A minibinder against YtxJ, step by step

The target is YtxJ, a redox-active protein of the bacillithiol system, from Bacteroidota. Its binding site is a largely acidic helical stretch with a hydrophobic patch, bordered by loops and part of a strand.

Target sequence: MGWFKKSTSSDERQSINWRVLKDMEGLDMYNDLSFETPVVFFKHSTRCSISSMAKDRLERDWAYEKEEVIPVYLDLITYRDISNKLSELYGIDHESPQILLVKNGKCIHTSSHSSIDPKKLSLHIG

Starting binder, 63 residues: QPPRRYISPDELRRLIREFRREIERYDGGDEYAIPRRYYRRVRRYLSPSEVRAFLRELRRYIR

Predicted structure:
């Protein structure tokens, strides 16, 4: 009979470790980092229930280690200039909410609204 | 075209030591706030591939 350990609740429940994007230098840094580790940019509207639901899904179902993907949060209401730059830099039309999975400086997957699902990222992470 | 500024291997090692001391003391939620300052300091001197290698080194110390 093999050993079995119950994977129940731990004292240390960790939510997704959102890195907050607040300026263009940060965007440039994360784009460069995407050559080392995939980066997911999450564009979130603080005024929109659909955005809140997408954020909850990402947090509830997030199962990636820090070495696998870096989750980056953008408040697209406050930082509209950065949101516009993401569209220009990666060639992806703006949507709200939206994720952009960036690897080697290129967006290799994007999804929006109810299609946002953290489990789908594994299909593109390598 | 302006001449390229140079940063020595010794200066890079000093920057990494300085970064390690800062990250160890940092108790905020987003540790990537710290490497942004170092990224700005080296970005002007390093090629894109060297910047990526520098960030890879700093990343070792981020939780």
């Amino acid at each position: 009979m093999g050993w079995f350990k119950k994977s129940t609740s731990s004292d240390e429940r960790q939510s997704i470790n959102w890195r907050v994007l607040k300026d263009m230098e940060g965007l440039d840094m994360y784009n460069d980092l995407s050559f080392e580790t995939p980066v997911v940019f999450f564009k979130h509207s603080t005024r929109c229930s659909i955005s809140s639901m997408a954020k909850d899904r990402l947090e509830r179902d997030w199962a990636y280690e820090k070495e696998e993907v870096i989750p980056v949060y953008l408040d697209l209401i406050t930082y509209r200039d950065i949101s516009n730059k993401l569209s220009e830099l990666y060639g992806i039309d703006h949507e709200s909410p939206q994720i952009l999975l960036v690897k080697n400086g290129k967006c290799i997957h994007t999804s929006s609204h109810s299609s946002i699902d953290p489990k789908k990222l594994s299909l593109h992470i390598g | 075209q302006p001449p390229r500024r140079y940063i020595s291997p010794d200066e890079l090692r000093r920057l990494i030591r300085e970064f390690r001391r800062e990250i160890e003391r940092y108790d905020g939620g987003d540790e990537y706030a710290i490497p942004r300052r170092y990224y700005r300091r080296v970005r002007r001197y390093l090629s894109p591939s060297e910047v990526r290698a520098f960030l890879r080194e700093l990343r070792r110390y981020i939780r």

On the target, M29, Y30, L33 and I70 form the hydrophobic patch. Around it lie the acidic D23, E25, D28, D32 and E36, along with the basic loop residues R19 and K66. The binder faces this surface with its second and third helices and the adjoining loops.

Every structure and every effect described here is computed, and none is measured. Each step makes one or more replacements in the best binder so far, called the incumbent, and is judged against it.

Step 1. What happens when the starting binder receives D30S/R43Q/R56N? Prediction: it is expected to bind far worse. In the incumbent, binder D30 forms a salt bridge with target R19 and a hydrogen bond to the backbone of target V20, while binder R56 pairs with target E36. Binder R43 has no steady partner. The variant cannot be placed reliably on the target. Neutralizing both salt bridges is a plausible cause, though the replacements cannot be judged separately.

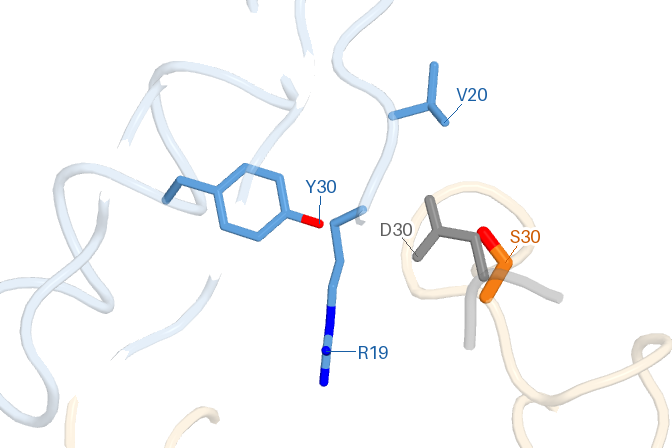
Binder D30S beside target R19, V20 and Y30, with the old side chain in gray, the new one in orange and target residues in blue. Here and below, any dashes link polar atoms that lie close in one sampled model; some don't hold up in repeat predictions, and the text doesn't count them.

Step 2. What does R40D do in the binder's second helix? Prediction: it is expected to hurt. The arginine lies against target E25 and forms a salt bridge with it, whereas the aspartate only grazes E25 and probably repels it. Elsewhere, binder D30 loses its packing against target R19 and its hydrogen bond to target V20, and binder R36 no longer rests against target D23.

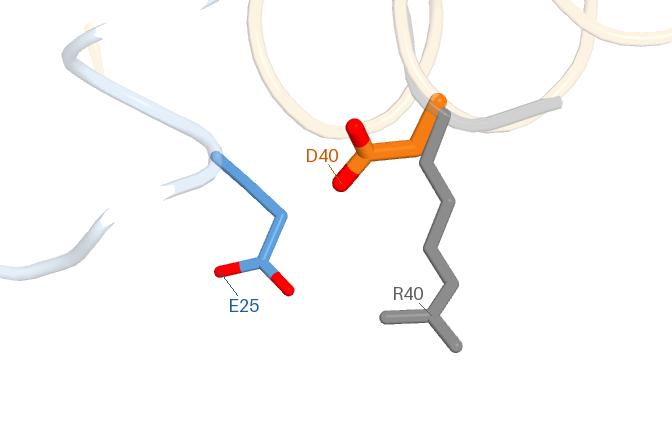
Binder R40D beside target E25.

Step 3. How does Y39W, one aromatic side chain for another, fare? Prediction: the computed effect is strongly negative. Binder Y39 rests on target D28, M29 and D32, and hydrogen bonds to D32 and the backbone of D28. With tryptophan, no dependable binding arrangement emerges. Its ring is larger and lacks the hydroxyl, which suggests that aromatic character alone is not enough here.

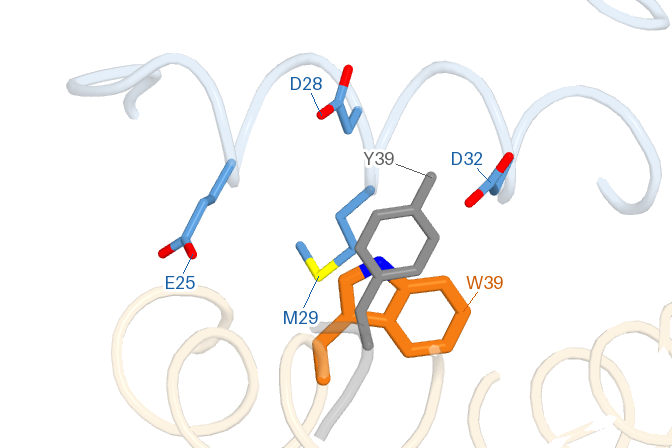
Binder Y39W among target E25, D28, M29 and D32.

Step 4. What follows from R36H/L55I/R56H? Prediction: the set is expected to destabilize the complex greatly. Binder R36 forms salt bridges with target D23 and E25, binder L55 covers target M29 and L33, and binder R56 pairs with target E36. The variant's position is uncertain. Histidine is shorter than arginine and mostly uncharged, and isoleucine branches differently from leucine, so any of the three could contribute.

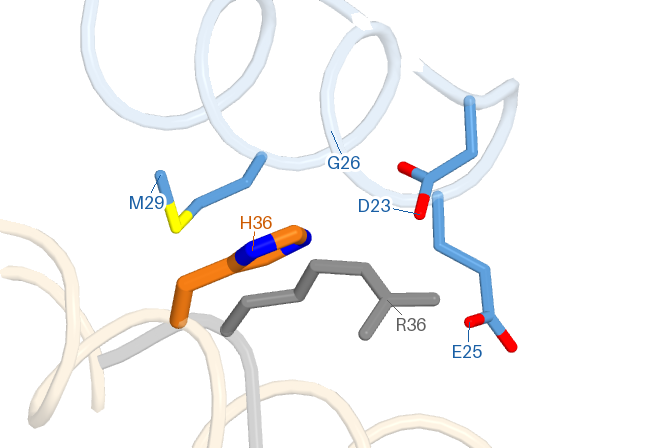
Binder R36H near target D23, E25, G26 and M29.

Step 5. And P3L, near the binder's amino terminus? Prediction: this variant is expected to bind far worse. Binder P3 sits in a loop with no lasting contact to the target, yet the leucine version has no trustworthy placement. The contacts do not explain this result.

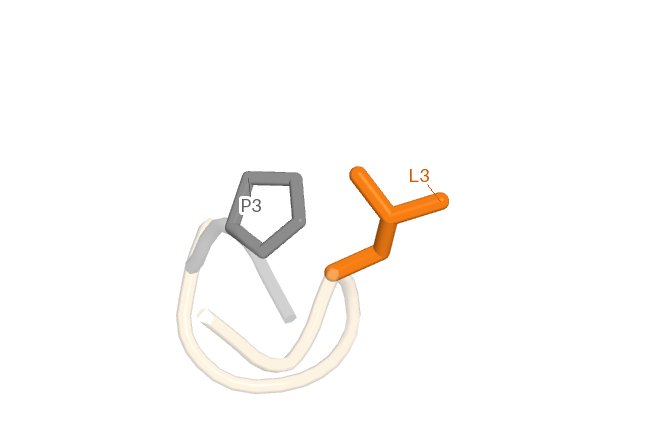
Binder P3L, with no target residue close enough to be drawn.

Step 6. Where does D30Y/Y32K/R56N lead? Prediction: the modelled effect is large and negative. Binder Y32 nestles among target R19, M29, Y30, L33 and I70, while binder D30 and R56 pair with target R19 and E36, respectively. The new contacts cannot be read with confidence. A charged lysine seems ill suited to this mostly hydrophobic patch, but two salt-bridging side chains disappear at the same time.

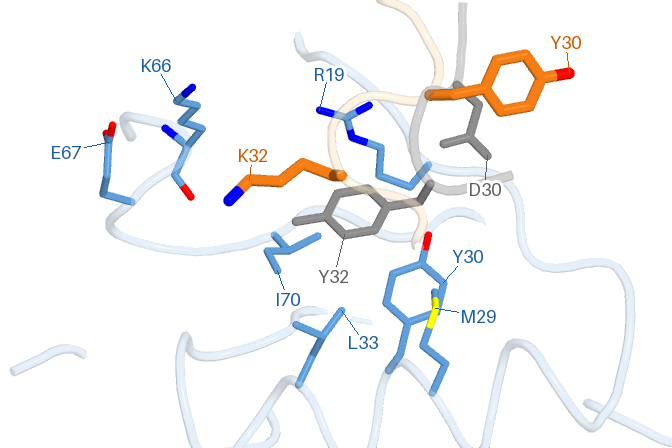
Binder Y32K and D30Y, overlaid on the incumbent's pose, with target R19, M29, Y30, L33 and I70 among the residues drawn.

Step 7. What about a smaller side chain, with Y39V? Prediction: it is expected to hurt badly, and the binder's placement becomes unreliable. Valine offers neither the ring that lies across target D28, M29 and D32 nor a hydroxyl for hydrogen bonding. Taken with tryptophan, this suggests a preference for tyrosine's particular shape and polar tip.

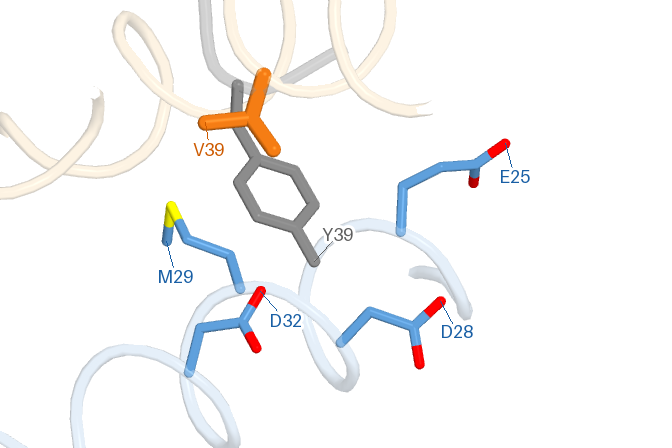
Binder Y39V among target E25, D28, M29 and D32.

Step 8. How does the complex respond to R52Y in the binder's third helix? Prediction: it is expected to be strongly destabilized. Binder R52 leans on target D32 and F35, and the tyrosine variant finds no convincing fit. A flexible, positive side chain may suit this acidic neighborhood better than a rigid, neutral ring.

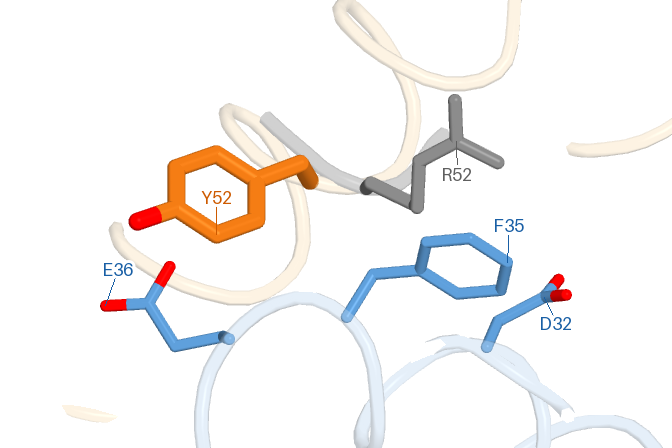
Binder R52Y near target D32, F35 and E36.

Step 9. What comes of R63V, at the binder's last residue? Prediction: the computed effect is sharply negative. Binder R63 hydrogen bonds to target R19 through its own backbone, which valine could in principle also do, yet the variant cannot be positioned with confidence. That contact therefore explains little. Losing positive charge near an acidic site is one possible cause.

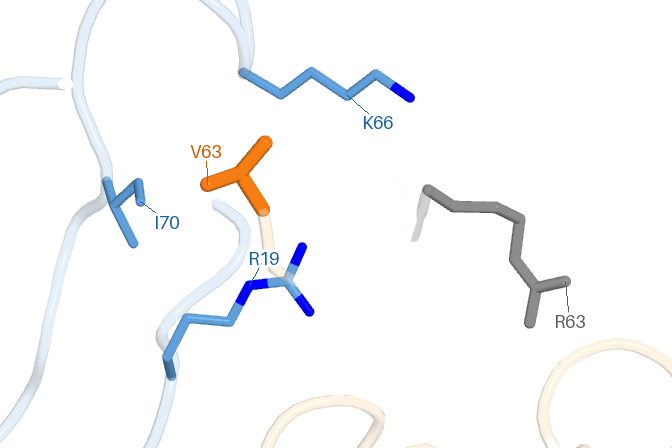
Binder R63V, overlaid on the incumbent's pose, with target R19, K66 and I70.

Step 10. What does R36H do on its own? Prediction: the design is expected to bind far worse, with no well-defined position on the target. Histidine probably lacks the reach and charge that let binder R36 engage both D23 and E25 of the target. This replacement could account for step 4 by itself, leaving the effects of L55I and R56H unknown.

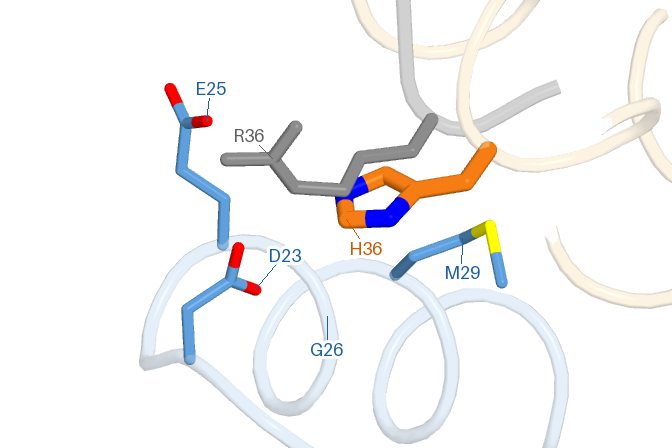
Binder R36H beside target D23, E25, G26 and M29.

Step 11. How about D30I/R40K/R63Q? Prediction: the combination is expected to hurt severely. In the incumbent, binder D30 holds target R19 and V20, binder R40 pairs with target E25, and the backbone of binder R63 bonds to target R19. The variant's contacts are too uncertain to describe. Lysine keeps its position's charge while isoleucine does not, so D30I is a reasonable suspect, though it is not isolated.

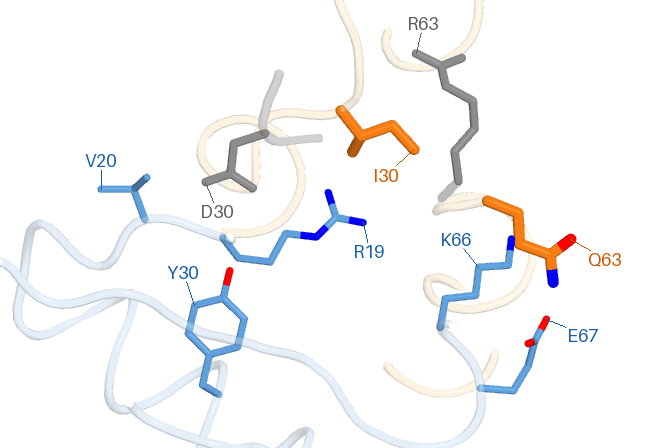
Binder D30I and R63Q, overlaid on the incumbent's pose, with target R19, V20, Y30, K66 and E67.

Step 12. What is the effect of Y32V/R52W/I62Q? Prediction: it is expected to destabilize the complex greatly, and no reliable arrangement results. Valine would probably cover less of the target's hydrophobic patch than binder Y32 does. However, binder R52, against target D32 and F35, also changes, as does binder I62, whose backbone bonds to target K66, so the cause stays open.

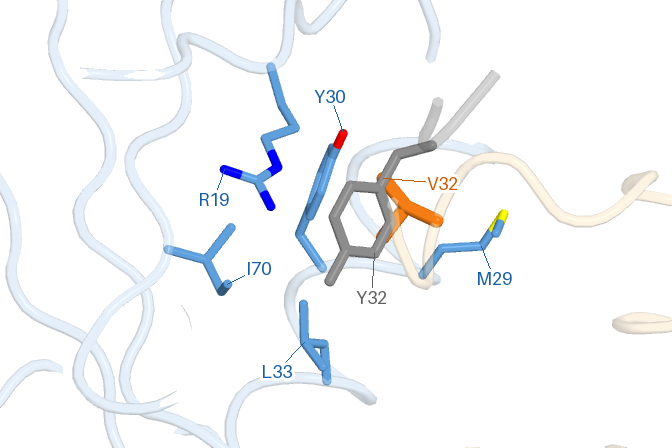
Binder Y32V among target R19, M29, Y30, L33 and I70.

Step 13. How does R52K/R59E/I62V compare with the incumbent? Prediction: it is expected to bind much worse. Binder R52 touches target D32 and F35, and binder R59 and I62 both hydrogen bond with target K66. Where the variant sits is unclear. R59E puts a negative charge near target E36 and E67, which could be repulsive, but the two milder replacements may matter as well.

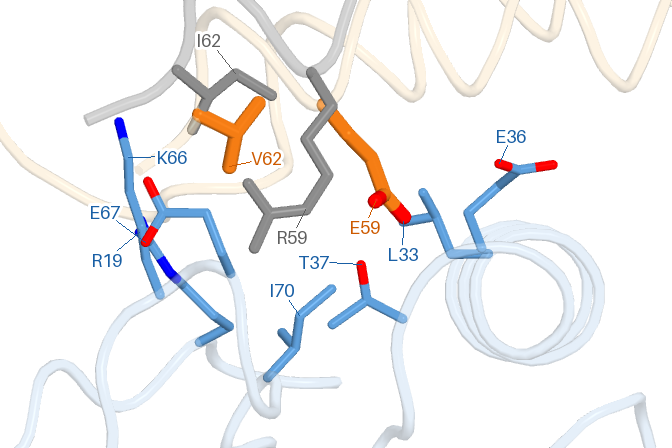
Binder R59E and I62V, overlaid on the incumbent's pose, with target residues including E36, T37, K66, E67 and I70.

Step 14. What does Y39I bring? Prediction: the modelled effect is strongly negative, and the binder has no dependable placement. Isoleucine is hydrophobic, but its side chain cannot hydrogen bond to target D28 or D32. Tryptophan, valine and isoleucine all share that outcome, which points to the fit of tyrosine's ring and hydroxyl together.

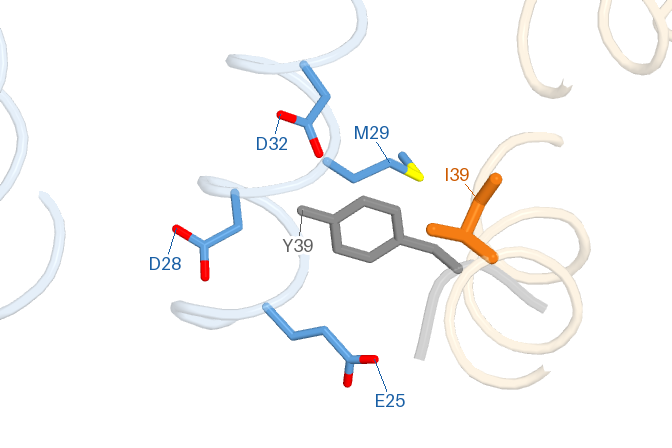
Binder Y39I among target E25, D28, M29 and D32.

Step 15. What happens with R59K, one basic side chain for another? Prediction: the design is expected to bind better. The arginine hydrogen bonds to the backbone of target K66, whereas the lysine hydrogen bonds to target T37 and lies against T37 and I70. Its slimmer chain may settle more easily beside these residues while keeping the positive charge. R59K is carried forward in the new incumbent.

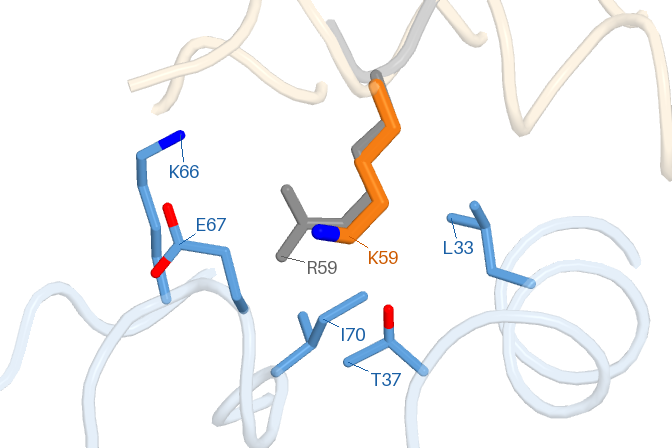
Binder R59K near target L33, T37, K66, E67 and I70.

Step 16. How does V51K, in the binder's third helix, play out? Prediction: it is expected to hurt a great deal. Valine only brushes target D32, and lysine does no more, forming no salt bridge despite its charge. Meanwhile binder D30 loses its hydrogen bond to target V20, and binder R43 and K59 lose their packing against target D28 and T37, respectively. These scattered losses suggest a shift in how the binder sits. The incumbent stays.

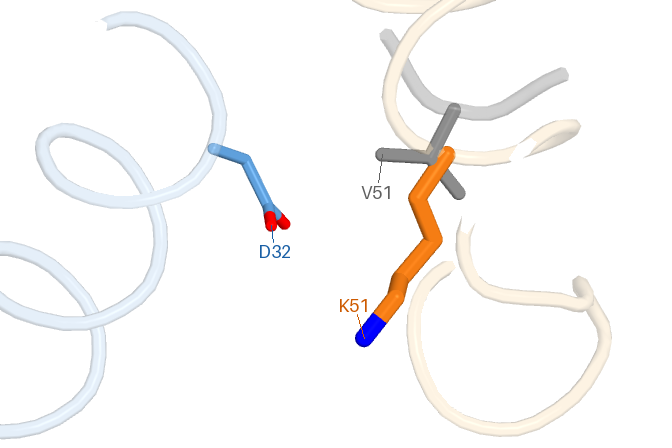
Binder V51K beside target D32.

Step 17. What does A33E/P35A/R43K do to the complex? Prediction: it is expected to stabilize it greatly. Binder R43 packs and pairs with target D28, while K43 forms its salt bridge with target D32. Binder E33 grazes target V20, where alanine has no steady contact, and binder A35 skims target M29 much as proline does. Binder R36 gains packing against target M29, and binder V51 against target D32, though the backbone bond from binder I62 to target K66 is lost. Removing a proline may steady the second helix, and the new salt bridge may help, but neither is tested alone. All three replacements pass into the new incumbent.

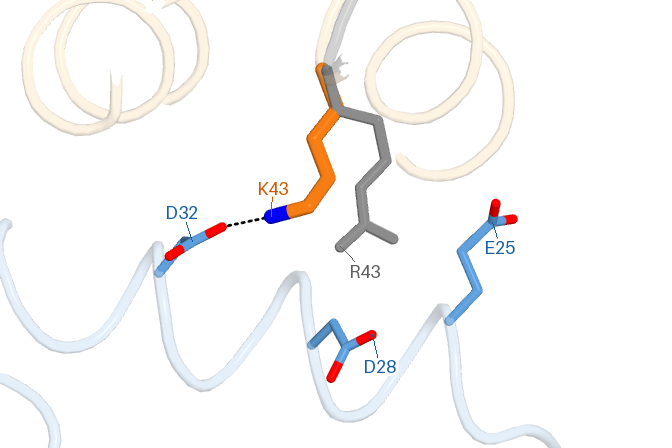
Binder R43K near target E25, D28 and D32.

Step 18. What results from G29P/I34V/P48R? Prediction: computed binding is about the same. None of the three original residues has a steady hold on the target. Binder P29 now just reaches target N17, binder V34 stays out of contact, and binder R48 forms a salt bridge with target D32. The added bridge brings no clear net gain, and the incumbent is kept.

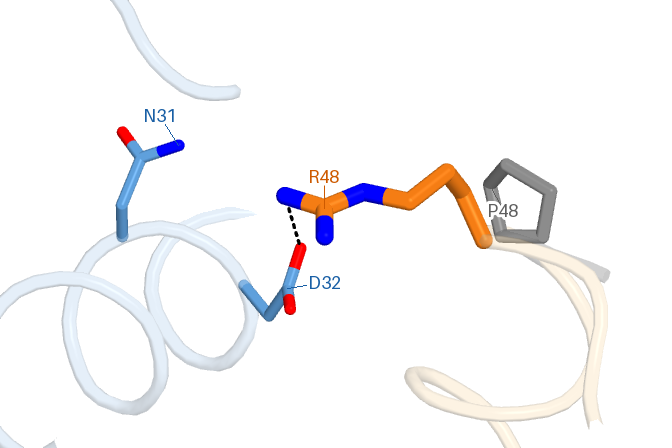
Binder P48R beside target N31 and D32.

Step 19. And Y6P/L12V/P48R? Prediction: the expected effect is roughly neutral. Binder positions 6 and 12 have no lasting target contact before or after, and binder R48 again pairs with target D32. Binder R52 gains packing and a salt bridge with that same aspartate, while binder V51 loses its packing there. Target D32, already engaged by binder Y39 and K43, may have little more to offer. The incumbent stands.

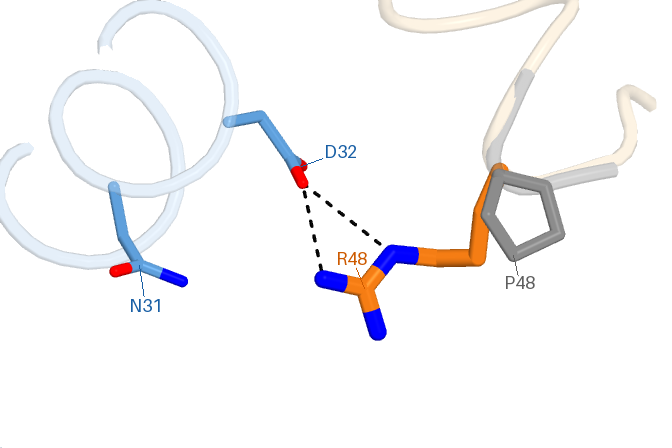
Binder P48R with target N31 and D32.

The best design overall comes from step 17. It carries A33E/P35A/R43K/R59K, has a confidently modelled interface, and is predicted to bind far better than the starting binder.

Final sequence: QPPRRYISPDELRRLIREFRREIERYDGGDEYEIARRYYRRVKRYLSPSEVRAFLRELKRYIR

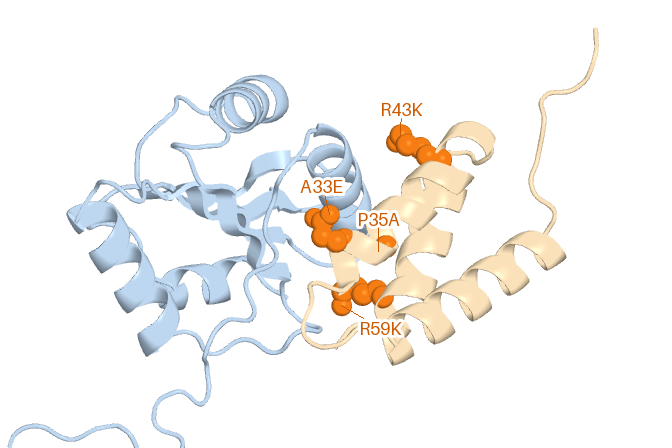
The whole final complex, with the target in pale blue, the binder in pale orange and the side chains that differ from the start as orange spheres.

What, then, does this target want from a binder? The predictions favor a hydrophobic center surrounded by complementary charges. Binder Y32 and L55 cover the patch around target M29 and L33, although neither is varied alone. The evidence is firmer at binder position 39, where tyrosine both packs and hydrogen bonds, and is favored over tryptophan, valine and isoleucine.

Around that center, the predictions favor long, positive side chains: binder R36 and R40 facing the target's D23 and E25 region, binder R52 beside target F35, and lysine at binder position 59 against target T37 and I70. In the final model that lysine hydrogen bonds to the backbone of target K66. Binder K43 and R56 pair with target D32 and E36, respectively, though their support comes from combined replacements. Target R19 takes the opposite charge, supplied by binder D30 and E31. The favored second helix also carries E33 and A35, which arrive together with K43.

The predictions disfavor histidine at binder position 36, aspartate at 40, lysine at 51 and tyrosine at 52, and they show no clear benefit from adding another arginine near target D32. They also favor keeping binder P3 and R63, a reminder that a side chain with no steady target contact is not necessarily free to change.